Designing a minibinder against CbpM

An arginine that offers both a packing surface and a salt bridge stands out at the chosen site on CbpM, a chaperone modulatory protein from Gammaproteobacteria. The starting binder was a 65-residue chain with three helices. All structures and binding effects described here came from computational prediction, and none from laboratory measurement.

Target sequence: MRRLTVISLNELCQLERIESHHIIEIVENGIVKPIANANSKDWEFDTSSVHWIKKAVRLHQDLEIDWLAVALLIDLIQQRDSLQREKEFFQQQLRRFTEH

Starting binder: SRSARRERILEIIIIVLAYAFGGANATPEQRAEAEQAEREFQAWLNADEIENGTPDQRIRRWRNA

That arginine, target R80, met binder helices 1 and 2, while helix 3 lay along the target's N-terminal region. Each design was built on the current lead, initially the starting binder, and compared with it. Residues belong to the binder unless assigned to the target.

The first design was R6->Y/R60->H. R6 in helix 1 had packed on target L63 and formed a salt bridge with target E64, and R60 in helix 3 had hydrogen-bonded to target T5. The modelled interaction became much weaker. Tyrosine retained only the packing, histidine found no steady partner, and F21 lost target L83. Either swap could have been responsible.

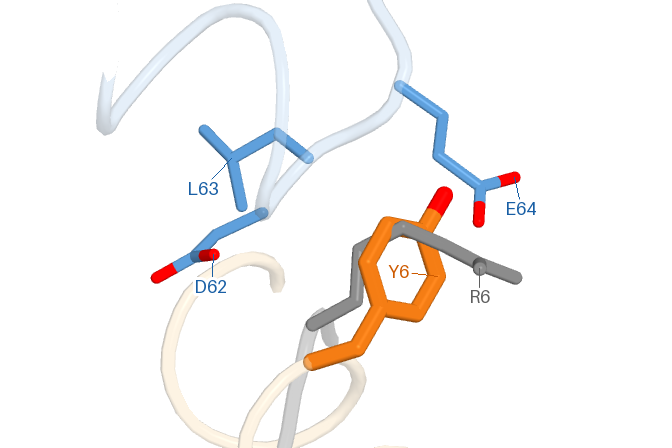
R6->Y near target D62, L63 and E64, with the old side chain gray, the new one orange and target residues blue. These views use one predicted model apiece and draw its polar contacts as dashes; the description keeps to bonds found in a majority of the models.

R5->H/W62->K replaced a helix 1 arginine, paired with target D62 but close to positive target R58, and a helix 3 tryptophan resting on target E11 and L15. The modelled interface held level, so the lead stayed. H5 hydrogen-bonded to target D62, while K62 and R58 both packed on target L15. Lysine's long carbon chain may have partly stood in for the ring.

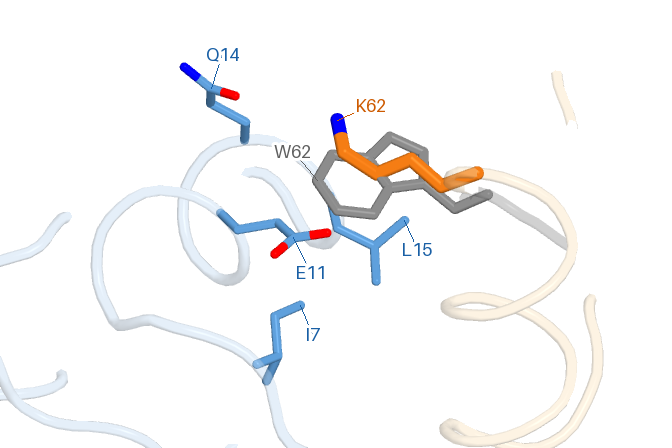
W62->K beside target E11, Q14 and L15.

Next came D48->E/D56->T. D48 in helix 2 had formed a salt bridge with target K54, near negative target E16, and D56 in helix 3 had hydrogen-bonded to target T5. The pair was computed to be highly unfavorable. No reliable binding arrangement emerged. Since glutamate keeps the charge, either side-chain length at 48 or the aspartate at 56 may have mattered.

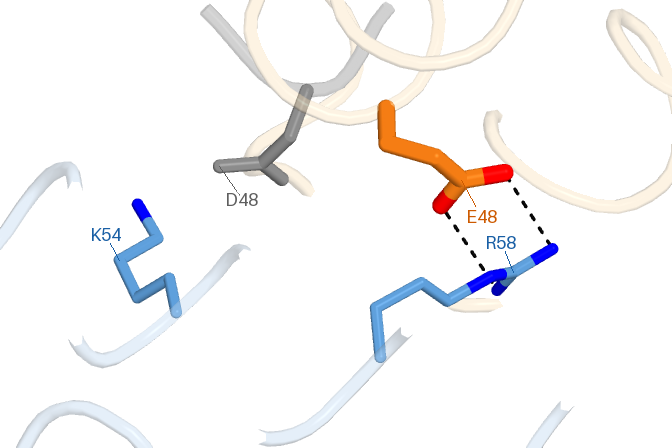
D48->E near target K54 and R58.

R5->Q/R60->K altered the arginines that engaged target D62 and T5, respectively. The modelled interaction was essentially unchanged. Q5 had no steady contact and K60 only grazed target T5, suggesting that neither original bond was essential.

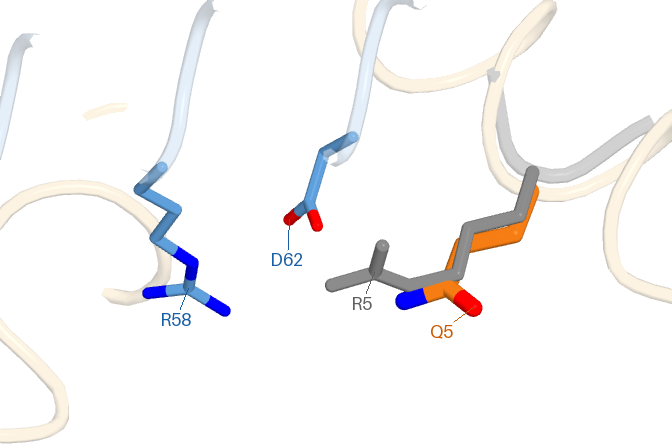
R5->Q near target R58 and D62.

In D48->Q/W62->T, the swaps fell on the salt bridge to target K54 and the ring against target E11 and L15. The modelled interface deteriorated sharply, and the binder could not be placed with confidence. Glutamine lacks the charge and threonine lacks the reach of tryptophan or lysine, so both were plausible causes.

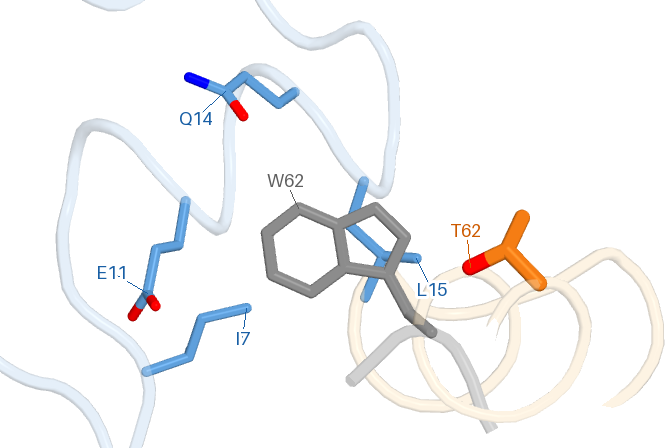
W62->T near target E11, Q14 and L15, with the variant laid onto the earlier design's pose.

L17->W/I59->Y introduced aromatics where helix 1 had packed on target L76 and R80, and helix 3 on target T5 and I7. The modelled interaction got far weaker. Both rings kept those partners, W17 adding target I77 and Y59 target E11, but A20 and F21 lost their packing on target R80. Extra bulk may have pushed these neighbors away.

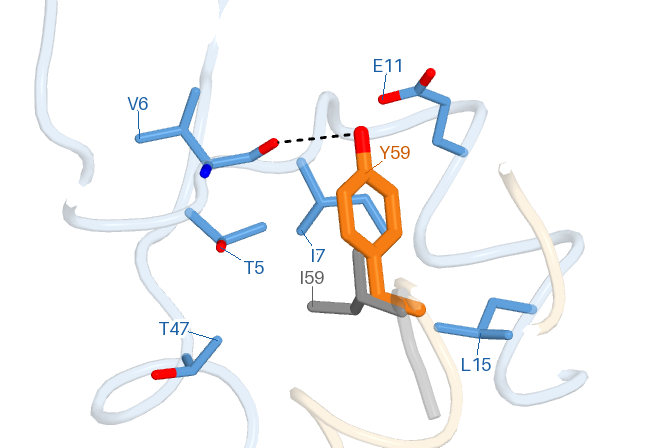
I59->Y among target T5, I7, E11 and L15.

I13->V/R58->A shortened a helix 1 residue that brushed target L59, L63 and L73, and a helix 3 arginine paired with target E16 but near positive target K54. The computed effect was about neutral. V13 skimmed target L73, A58 skimmed target L15, and D48 gained packing on target K54. Relief of repulsion may have offset the lost salt bridge.

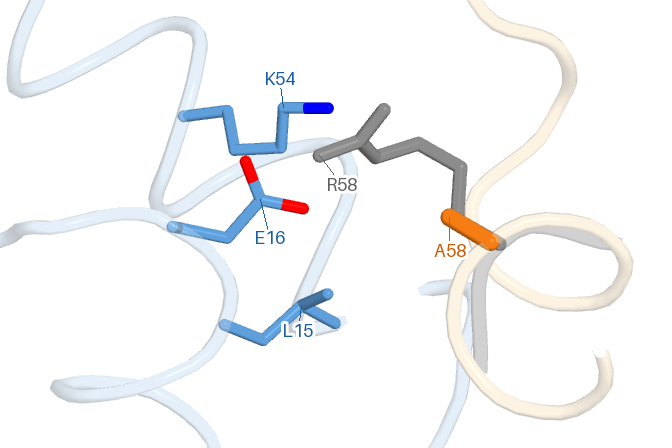
R58->A near target L15, E16 and K54.

D48->Y/P55->H replaced the partner of target K54 and a helix 3 proline nestled against target T47, V50 and H51. This proved highly unfavorable in the computation, which settled on no dependable complex. Larger rings may have crowded a spot suited to compact residues, besides removing a charge pair.

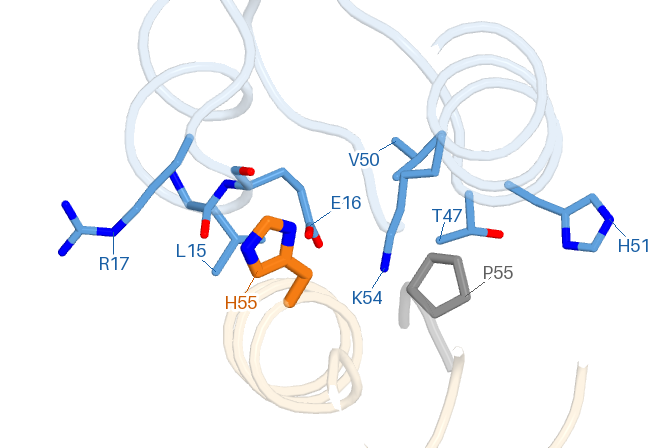
P55->H near target T47, V50 and H51, with the variant laid onto the earlier design's pose.

R2->A/R60->K changed a helix 1 arginine that bridged to target E64, along with the one bonded to target T5. The modelled interaction stayed about as strong. A2 made no lasting contact, K60 again brushed target T5, and L10 gained packing on target L63. The salt bridge at the binder's tip appeared dispensable.

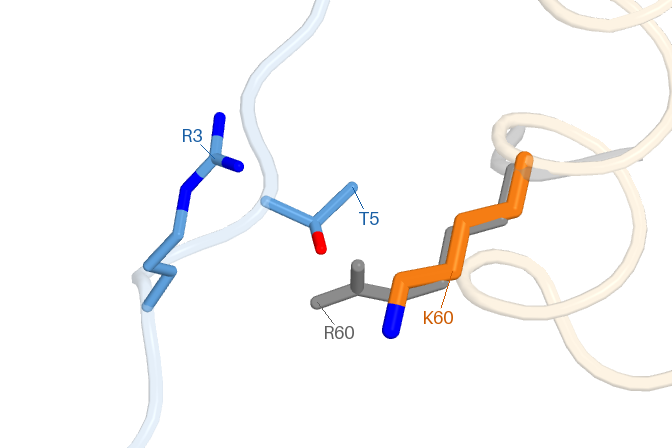
R60->K near target R3 and T5.

L17->F/I59->R revisited the leucine on target L76 and R80 and the isoleucine on target T5 and I7. The modelled interface deteriorated greatly. F17 added target I77, and R59 packed on target I7 and L15 and hydrogen-bonded to the backbone of target L4 and V6. However, F21 lost target Q79 and R80, and P55 lost target T47. Once more, larger residues seemed to gain contacts at their neighbors' expense.

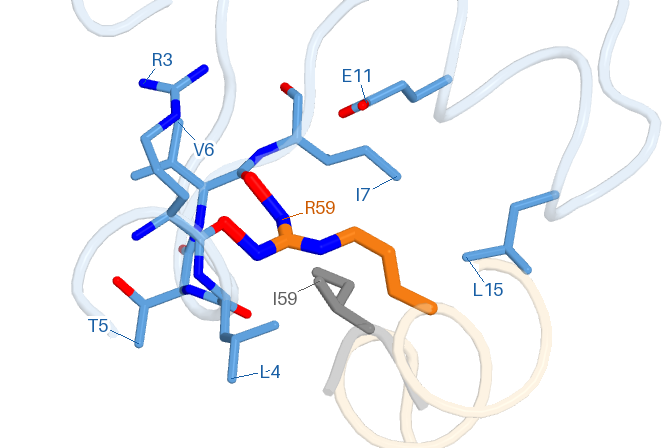
I59->R near target L4, V6, I7 and L15.

W44->Q/D48->Y lay entirely in helix 2. W44 had packed on target R58 and L59, with hydrogen bonds to target D62 and, through a backbone contact, target R58; D48 had paired with target K54. The modelled interaction weakened drastically, leaving no trustworthy placement. Losing the broad ring could have hurt, but D48->Y had already accompanied such a result without that loss.

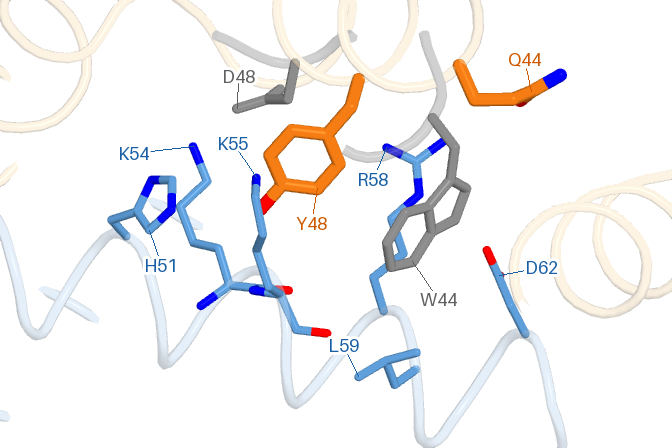
W44->Q/D48->Y near target K54, R58, L59 and D62, with the variant laid onto the earlier design's pose.

L10->I/E38->D changed a helix 1 leucine that grazed target L63 and a helix 2 glutamate that bridged to target R80. The modelled interface improved, and this design became the current lead. I10 still touched target L63 lightly and D38 kept the bridge, while R6 lost its bridge to target E64. These contacts did not explain the gain or assign it to either swap.

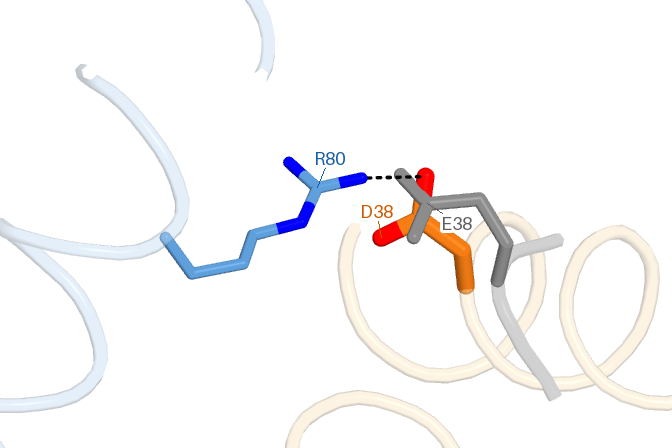
E38->D beside target R80.

R6->Y/R58->M followed, with R6 packing on target L63 and R58 both packing on and bridging to target E16. The modelled interaction got much weaker. Y6 stayed on target L63, whereas M58 only skimmed target L15, E16 and K54. Alanine had been tolerated at 58, so suspicion fell on tyrosine, common to two poor designs, though R6 had no salt bridge to lose here.

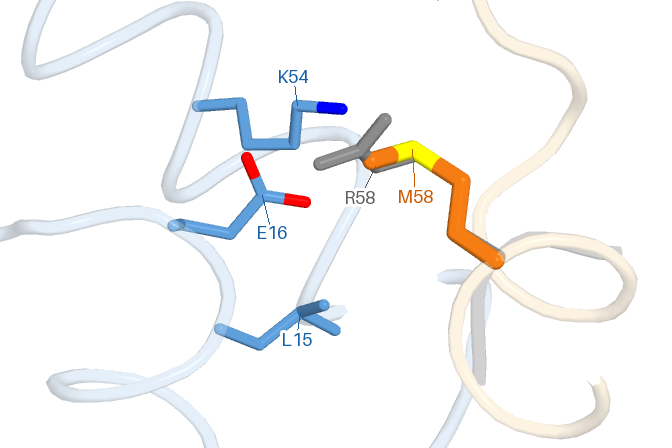
R58->M near target L15, E16 and K54.

N46->L/R58->F put hydrophobic residues in place of a helix 2 asparagine hydrogen-bonded to target K55 and the arginine paired with target E16. The combination was computed to be strongly unfavorable, and the binder's position became uncertain. Bulky nonpolar groups may have suited these charged surroundings poorly.

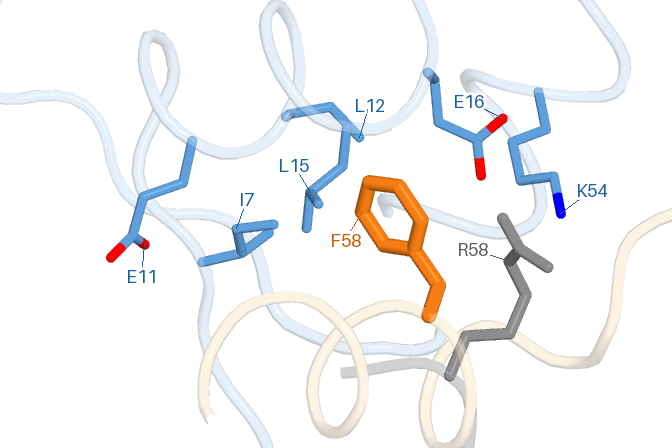
R58->F near target L15, E16 and K54.

I12->A/G22->F involved two helix 1 positions without steady target contacts. The modelled interaction got stronger, making this the current lead, with I10 and D38 carried along. Neither new residue engaged the target steadily, but W44 gained packing on target L63 while losing its hydrogen bond to target D62, and L45 gained target L59. The effect was probably indirect, perhaps through how the binder's helices sat together.

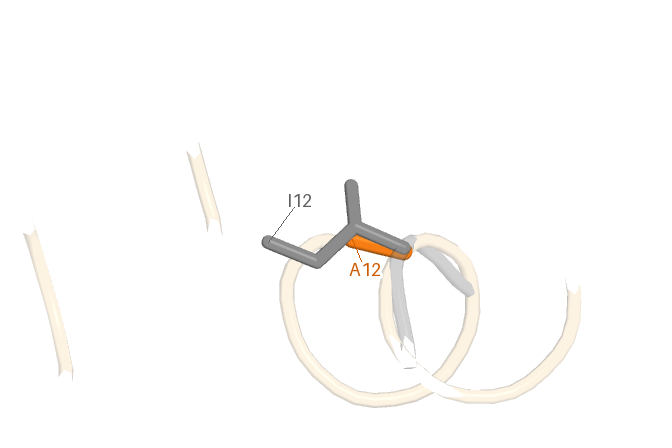
I12->A, with no target residue close enough to be drawn.

I10->Q/A20->S placed polar groups where helix 1 had packed on target L63 and R80, respectively. The modelled interface deteriorated severely. Q10 merely grazed target L63, S20 had no steady partner, and F21 lost target L76, Q79 and L83. Nonpolar side chains at one or both positions likely helped seat this helix.

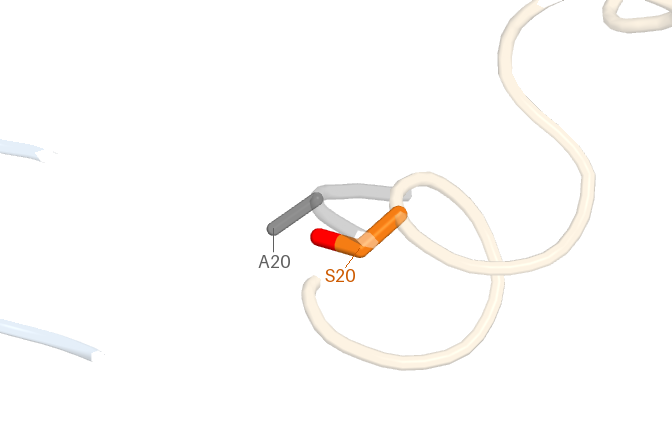
A20->S, with the old binder laid onto the new pose and no target residue close enough to be drawn.

D48->T/E49->S replaced adjacent helix 2 acids, one bridging to target K54 and the other hydrogen-bonded to target H51. The modelled interaction became far weaker. Neither replacement held a contact, and R60 lost its bond to target T5. Short neutral groups apparently could not replace the acids on this basic patch.

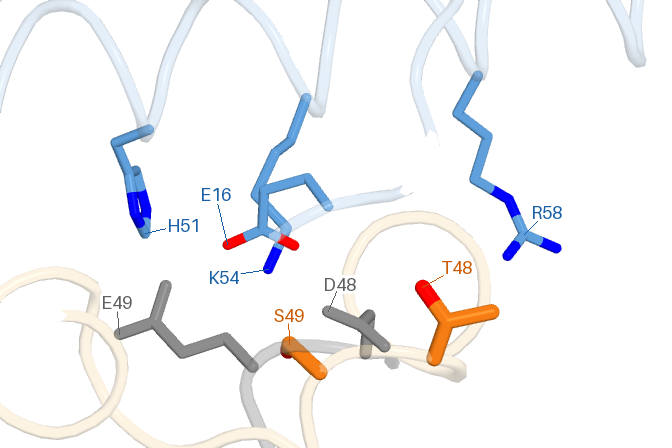
D48->T/E49->S near target E16, H51, K54 and R58.

D48->S/I59->L changed the partner of target K54 and the isoleucine on target T5 and I7. The result was computed to be unfavorable. S48 hydrogen-bonded to target K54 and L59 packed on target I7 and L15, but N46, P55 and R60 lost target K55, T47 and T5, respectively. A neutral hydrogen bond may have been a poor substitute for the salt bridge, or leucine may have shifted helix 3.

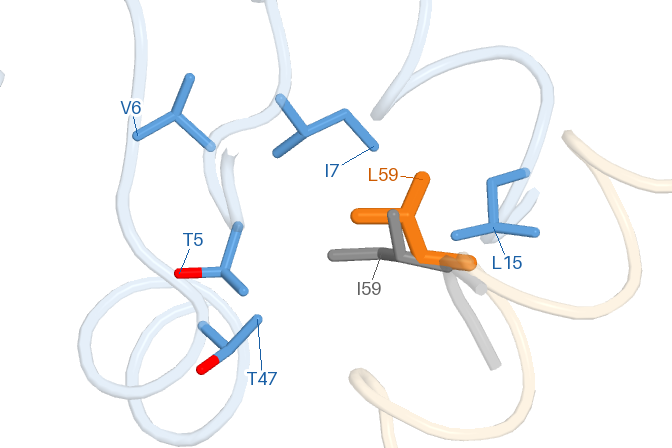
I59->L near target T5, I7, L15 and T47.

The best design overall carried L10->I/I12->A/G22->F/E38->D. Its modelled interface was confidently predicted and greatly improved over the start.

Final binder: SRSARRERIIEAIIIVLAYAFFGANATPEQRAEAEQADREFQAWLNADEIENGTPDQRIRRWRNA

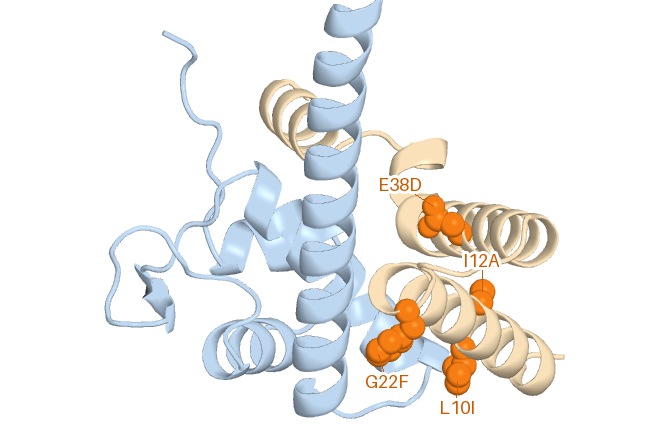
The final complex, with the target pale blue, the binder pale orange and side chains that differ from the start as orange spheres.

The predictions favor nonpolar packing along helix 1: I9 and I10 on target L63, a moderately sized L17 on target L76, and A20 and F21 on target R80, which also takes an acid at 38. In helix 2 they favor W44 and L45 over target L59, with N46, D48 and E49 meeting target K55, K54 and H51. Every design that replaced D48 had a weaker modelled interaction, although each included another swap. In helix 3 they favor compact P55, branched I59 and a long side chain at 62, while the arginines at 2, 5, 58 and 60 appear to tolerate some replacements. They argue against tyrosine at 6, added bulk at 17 and 59, polar groups at 10 and 20, and large hydrophobic residues at 58, with the caution that all these swaps were tested in pairs.